Nanobody changes against a TfoX/Sxy family protein

The target was a TfoX/Sxy family protein from Actinomycetota, possibly a single domain of it. Its site was mostly helical, combining an acidic patch, an alanine-rich stretch and an arginine in a loop. The binder was a 114-residue nanobody, numbered sequentially along its chain. All structures were computed, and every binding outcome is a prediction drawn from them rather than a measurement.

Target sequence: MAYDEKLADRVREELGARKNIDEIKMFGGLCFTLNGNMACGVRKDGLLVRVAVDEFEQLLKQPGAHTMDMMAGRTPKGFIVVDGASVSTKPTLKKWVARGVAMAAAMPPKAKGKAKVKKKK

Starting nanobody: DVQLQESGGGLVQAGGSLRLSCAASGSISSFYVVGWWRQAPGKEREFVARIFKSGTIRLADSVKGRFTISIDSAENTLALQMNRLKPEDTAVYYCFAAGSNSYWGQGTQVTVSS

The two are predicted to dock like this:
């Protein structure tokens, strides 16, 4: 797995002792979920952040922000990548992490790992 | 920790108006996003309206033109003005505020009768 381990540690510090935070390794990165919903992630190219579609264009104007490139050239409007240099300070990292956490917190909780136990309703 | 308390719910006739208020124990303008969600019996909680710290406002399509969301900085409250209410608007309305941490209110019942 090729991701910025130091940035991942800094994200862990920003998330602190919040309940229901989990880490999931994915191709090329580390994903932080809140109640099973992705809030942010650490990739080789920087910090991946869940954003509101209604804020997408405005947030792209922030320093170091760019679109998340997907297979077949798709650009999801629910995520932004911020280069590592643009989140090098604690206040800038905190601001971006908080945006992702806030969006995940508004989502319905997801069941974690359905293969073992399935909760009724 | 911040506590959110909704008020202003109640019974109202179809076509009427109601104003919900959400008081916060901390500064409401400091959150990245604040808003209203609702839950009708037997349905999942659904988005109604939100304001971002940037000033961006979004309303659900089902309430556009009828509902207005605003922040009263002097009272430190989030408001939802609901006009031309329909029976379909009957639900428990929840205040939501989030930034580094997230908070939900206890909810206030809105019932719209014919």
């Amino acid at each position: 797995m090729a991701y910025d381990e130091k940035l991942a540690d800094r994200v862990r510090e920003e998330l602190g002792a919040r309940k229901n935070i989990d880490e999931i390794k994915m191709f090329g990165g580390l994903c932080f979920t809140l109640n099973g919903n992705m809030a942010c992630g650490v990739r080789k190219d920087g910090l991946l952040v869940r954003v509101a579609v209604d804020e997408f264009e405005q947030l792209l104007k922030q320093p170091g922000a760019h679109t998340m490139d997907m297979m077949a050239g798709r650009t999801p409007k629910g995520f932004i990548v911020v280069d590592g240099a643009s989140v090098s300070t604690k206040p800038t990292l905190k601001k971006w992490v908080a945006r992702g956490v806030a969006m995940a917190a508004a989502m319905p909780p997801k069941a974690k790992g359905k293969a073992k136990v399935k909760k009724k309703k | 920790d911040v506590q959110l308390q909704e008020s202003g719910g109640g019974l109202v006739q179809a076509g009427g108006s109601l104003r919900l208020s959400c008081a916060a124990s901390g500064s409401i303008s400091s959150f990245y996003v604040v808003g209203w969600w609702r839950q009708a019996p037997g349905k999942e909680r659904e988005f109604v309206a939100r304001i971002f710290k940037s000033g961006t406002i979004r309303l659900a399509d089902s309430v556009k033109g009828r509902f207005t969301i605003s922040i009263d900085s002097a009272e430190n409250t989030l408001a939802l003005q609901m006009n031309r209410l329909k029976p379909e608007d009957t639900a428990v309305y929840y205040c939501f505020a989030a930034g580094s941490n997230s908070y939900w209110g206890q909810g206030t019942q809105v019932t719209v009768s014919s």

At the start, the binder's CDR2 faced the target's D54, E55 and Q58, with binder R50 and R58 forming salt bridges to D54. CDR1 lay against the target's R99 and M103, while CDR3 reached its R18, A102, A105 and A106. Each step altered the best design so far, called the current lead.

The first step was S54H/F96I. Binder S54, in CDR2, had hydrogen-bonded to the target's E55 and Q58, and F96, in CDR3, had covered target A105 and A106. Against the current lead, the pair was predicted to lose heavily on binding. No reliable complex emerged. Histidine may have crowded the polar site, or isoleucine covered the alanines poorly.

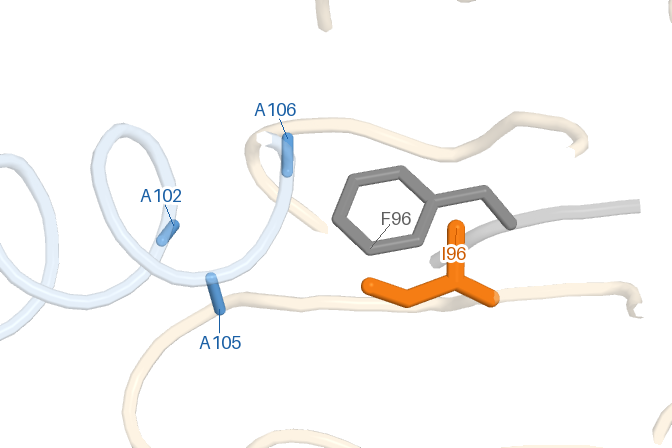
F96I near target A102, A105 and A106, with the old side chain gray, the new one orange and target residues blue. Dashes in these pictures mark polar contacts in a single prediction; the discussion ignores those that don't recur across predictions.

Next came Y32E in CDR1, where the tyrosine had hydrogen-bonded to target E55 and rested against R99 and M103. With glutamate in place, the target was engaged far worse in the prediction, and the binder's position became uncertain. The change removed a broad ring and probably brought like charges together at E55.

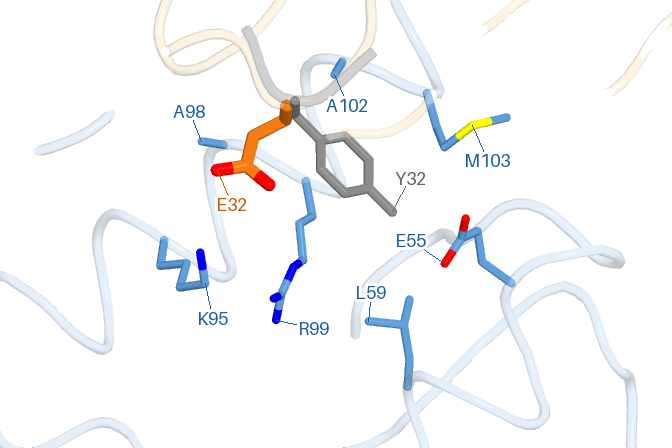
Y32E with target E55, R99, A102 and M103.

S100I replaced a CDR3 serine whose backbone had hydrogen-bonded to target R18. It was predicted to improve binding greatly and became the current lead. Isoleucine kept that bond and added contact with target K94, V97 and A98, while binder S102 gained a hydrogen bond to R18. The larger side chain probably buried nonpolar surface that serine had left open.

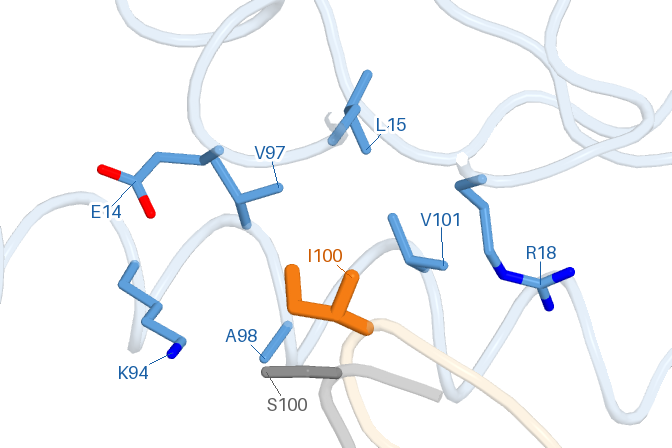
S100I with target R18, K94, V97 and A98.

Y32S/F52L changed two aromatics. Binder Y32 had contacted target E55, R99, A102 and M103, and F52, in CDR2, had met target A52, D54, E55 and M103. The pair was expected to lose to the current lead by a wide margin. It yielded no dependable structure, and this step alone could not show which ring was missed.

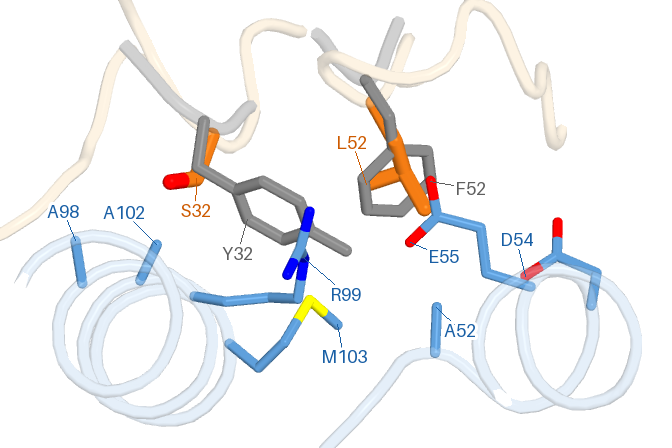
Y32S/F52L with target A52, D54, E55, R99 and M103.

R58K exchanged a CDR2 arginine that now simply rested against target D54. With lysine there, the target was modelled as engaged about as well as by the current lead, which stayed. Lysine kept the contact and the positive charge, so either base seemed to suit this acidic neighbor.

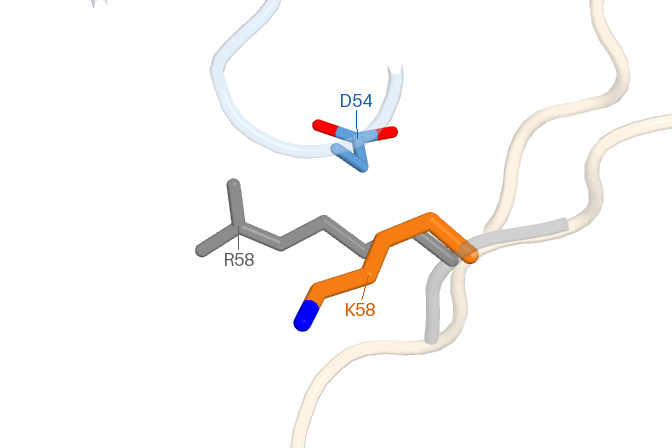
R58K beside target D54.

I100G removed the binder side chain lying against target K94, V97 and A98. It was predicted to impair binding severely. The backbone bond to R18 survived, but the side-chain contacts disappeared, as did binder S102's bond to R18 and F52's contact with D54. A new hydrogen bond from framework W37 to the backbone of target A106 apparently could not compensate.

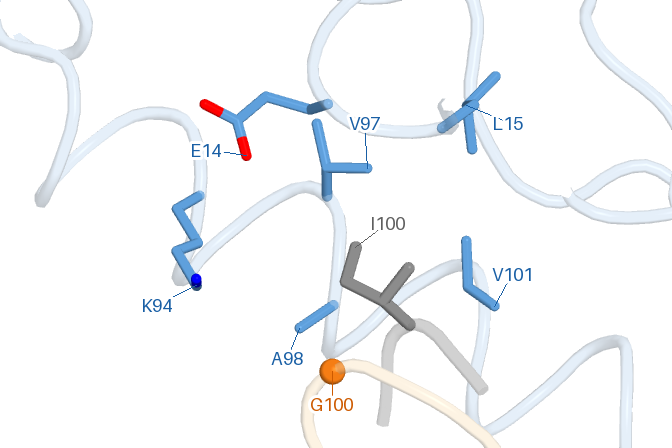
I100G with target K94, V97, A98 and V101.

I100L put an isomer in place of the same isoleucine over target K94, V97 and A98. It likely tied with the current lead on predicted binding and was not adopted. Leucine preserved those contacts and the backbone bond, although binder S102 lost its bond to R18. Nonpolar bulk therefore seemed to matter more than branching or the S102 bond.

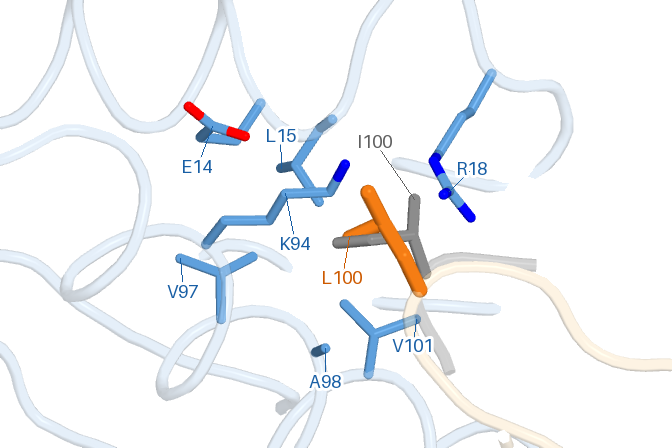
I100L with target R18, K94, V97 and A98.

Y32K revisited the binder tyrosine spanning target E55, R99, A102 and M103. With lysine in place, computed engagement was far worse, and no binding mode could be trusted. Lysine might have paired with E55, but it lacked the ring and may have been repelled by R99. Neither charge had substituted for tyrosine.

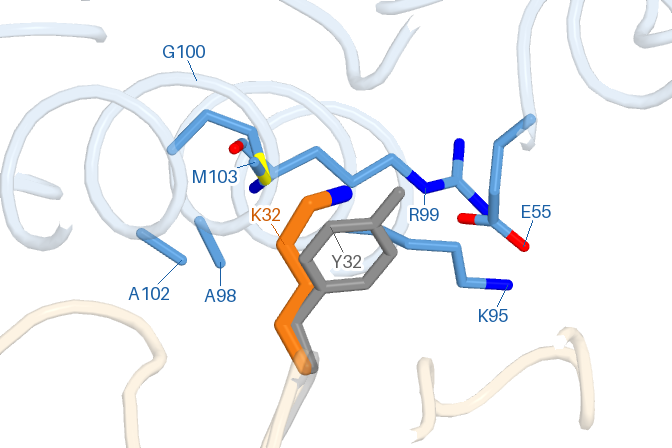
Y32K laid onto the earlier design's pose, with target E55, R99, A102 and M103.

I100P/S102K changed two CDR3 residues that hydrogen-bonded to target R18, with I100 also covering K94, V97 and A98. Together they were predicted to impair binding sharply, leaving the complex unresolved. Proline could have distorted the loop, and lysine could have repelled R18, but their effects were not separated.

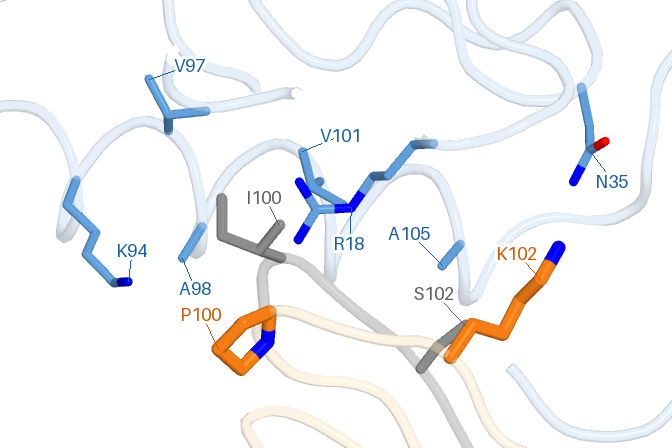
I100P/S102K with target R18, K94, V97 and A98.

F52L was then made alone, replacing the ring against target A52, D54, E55 and M103. It won on predicted binding and became the current lead. Leucine touched only E55. Binder Y32 gained target A98 but lost its E55 hydrogen bond, V33 gained target A102, and R58 left D54. These shifts did not clearly explain the gain, but the result pointed to Y32S as the problem in the earlier pair.

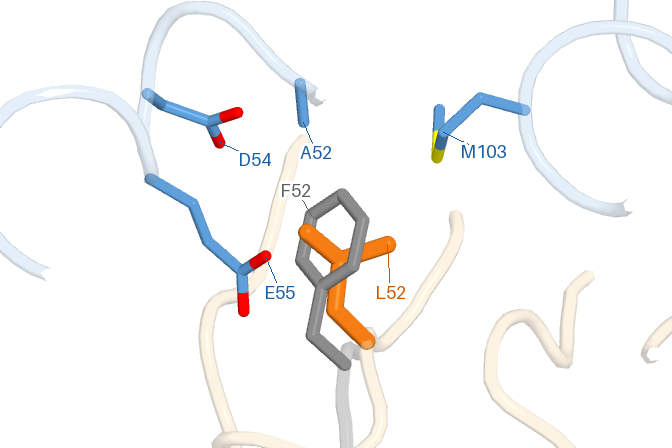
F52L with target A52, D54, E55 and M103.

I100S restored the original serine where isoleucine now covered target V97 and A98. With it in place, the target was expected to be engaged far worse than by the current lead. The backbone bond to R18 remained, but the nonpolar contacts and binder S102's bond were lost, again suggesting that this patch needed covering.

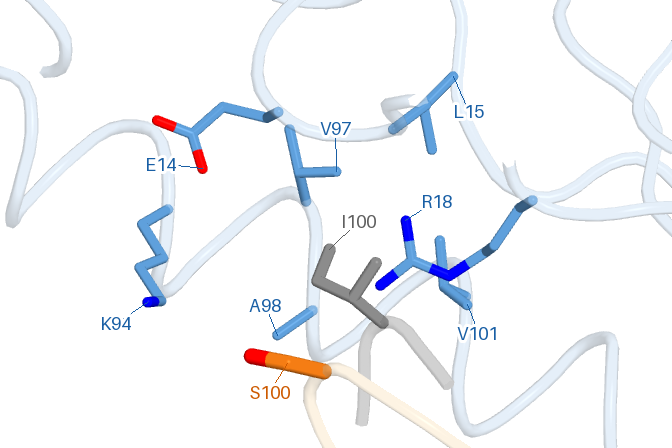
I100S with target R18, V97 and A98.

N101W enlarged a CDR3 asparagine that only grazed target R18. It made no appreciable difference to predicted binding and was left out. Tryptophan lay against target A17 and R18, but contact at this probably exposed edge seemed to be worth little.

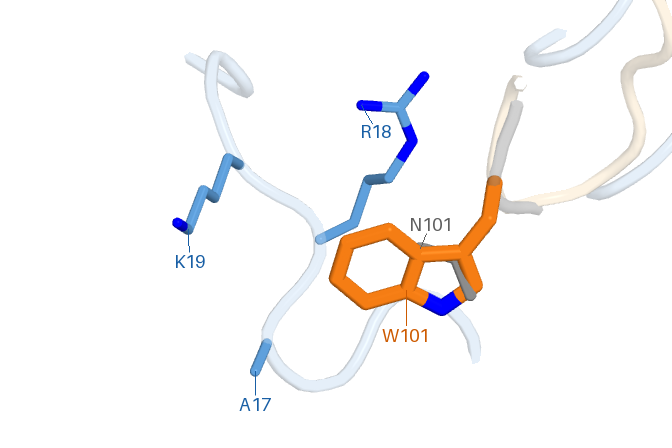
N101W with target A17, R18 and K19.

A98V/G99D changed neighbors in CDR3. Binder A98 had sat against target A102, and G99 had brushed the target's A98, V101 and A102. Against the current lead, the pair was predicted to lose badly, with no credible placement of the binder. The loop may have run too close to the helix for a larger side chain or a buried charge.

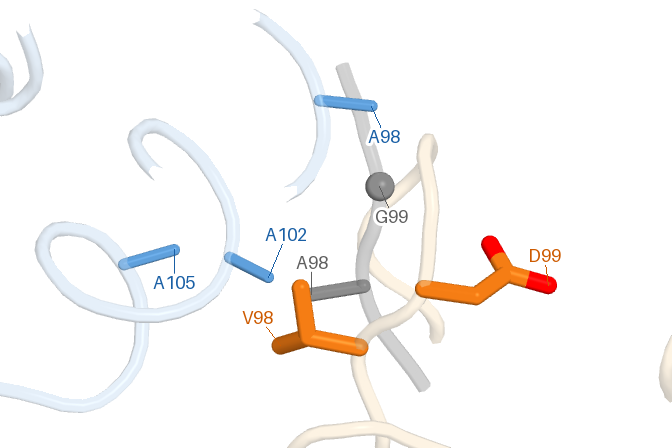
A98V/G99D with target A98, A102 and A105.

I100G was tried again on the current lead, whose isoleucine covered target V97 and A98. With glycine in place, modelled engagement was much worse. As before, the backbone bond to R18 persisted while the side-chain contacts and binder S102's bond vanished, so the need for bulk appeared to hold with either residue at binder position 52.

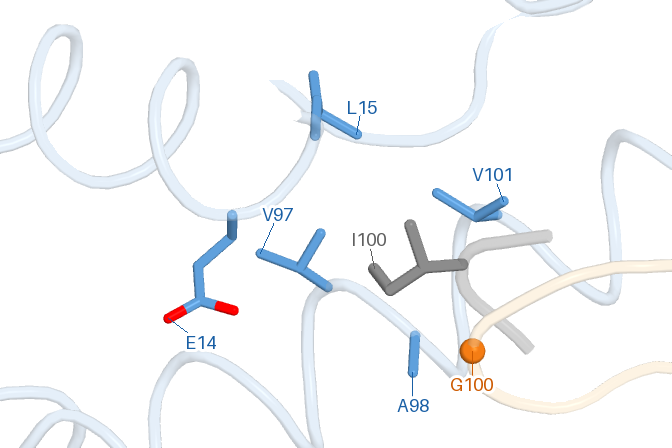
I100G with target V97, A98 and V101.

L52I/N101W altered the binder leucine against target E55 and the asparagine at the edge of R18. The pair was predicted to impair binding greatly. Isoleucine still met E55, tryptophan met A17 and R18, and binder Y32 traded target A98 for A102, M103 and an E55 hydrogen bond. Since N101W alone had been neutral, L52I was the likely cause. The contacts did not explain the loss, though branching near the backbone may have fitted poorly.

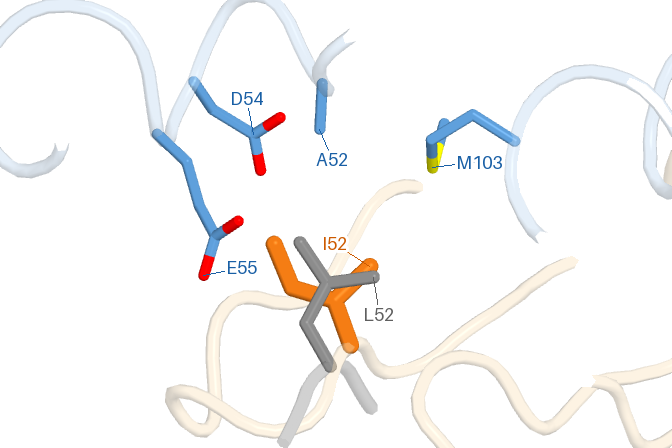
L52I with target A52, D54, E55 and M103.

T56S trimmed a CDR2 threonine resting against target D54. It was computed to tie, roughly, with the current lead, which was retained. Serine hydrogen-bonded to D54, and binder Y32 shifted as in the previous step. Exchanging a little packing for an exposed hydrogen bond was probably an even trade.

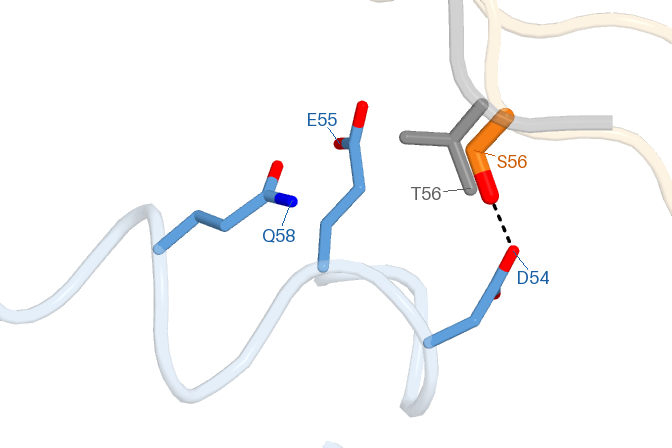
T56S with target D54, E55 and Q58.

T56N/A98V changed the binder threonine beside target D54 and the alanine against target A102. With both in place, predicted engagement was far worse and no convincing complex formed. Both unfavorable pairs containing A98V were consistent with crowding at the helix, but that change was never tested alone.

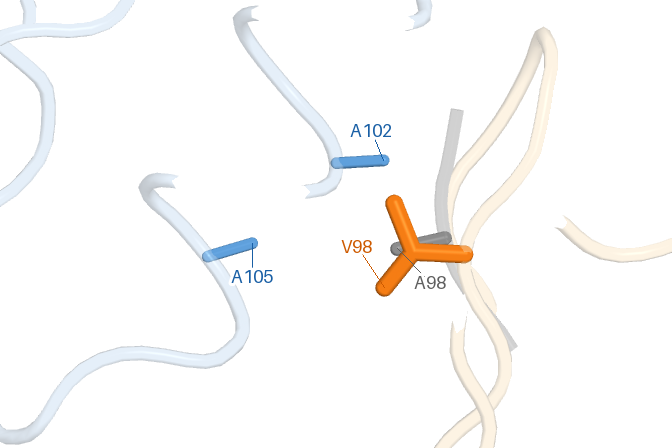
A98V with target A102 and A105.

L52A shortened the binder leucine lying against target E55. It was expected to impair binding severely, and the binder could not be placed reliably. Alanine probably left a gap that leucine, and less favorably phenylalanine, had filled.

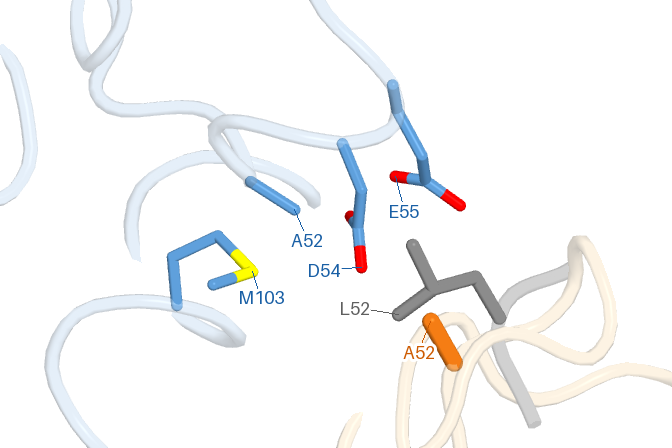
L52A with target A52, D54, E55 and M103.

V33L/T56I changed a CDR1 valine against target A102 and the CDR2 threonine against D54. The pair won on predicted binding and became the current lead. Isoleucine spread across target D54, E55 and Q58, while leucine only skimmed A102, M103 and A106. Binder Y32 left target A98, contacted E55 and A102, and regained its E55 hydrogen bond. Broader packing in CDR2 may have helped, but neither change was isolated.

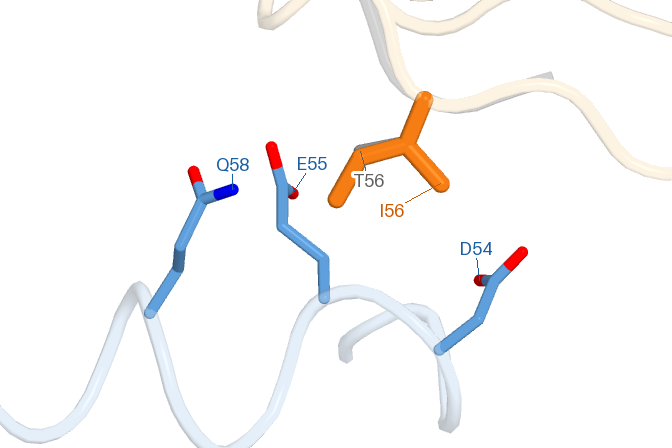
T56I with target D54, E55 and Q58.

That design, carrying V33L/F52L/T56I/S100I, was the best overall. Its modelled interface was confident, and it was predicted to bind far better than the start.

Final nanobody: DVQLQESGGGLVQAGGSLRLSCAASGSISSFYLVGWWRQAPGKEREFVARILKSGIIRLADSVKGRFTISIDSAENTLALQMNRLKPEDTAVYYCFAAGINSYWGQGTQVTVSS

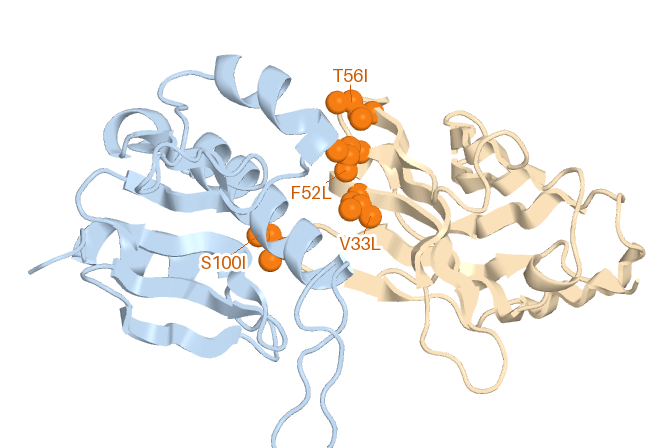
The whole final complex, with the target pale blue, the binder pale orange and side chains differing from the start shown as orange spheres.

The predictions favored a sizeable aliphatic residue, isoleucine or leucine, at binder position 100, covering target V97 and A98 while its backbone bonded to R18. They favored tyrosine at 32, spanning target E55, R99, A102 and M103, and leucine at 52 beside E55. Leucine at 33 and isoleucine at 56 were supported only as a pair. Binder R50 and S54 supplied polar partners for target D54 and E55, while W37, F96 and the small A98 covered the target's alanines, although none of these was varied alone. Lysine at 58 and tryptophan at 101 offered no predicted gain. The changes to avoid, by these predictions, were glycine or serine at 100, a charge or probably serine at 32, and alanine or probably isoleucine at 52, with added bulk at 98 also suspect.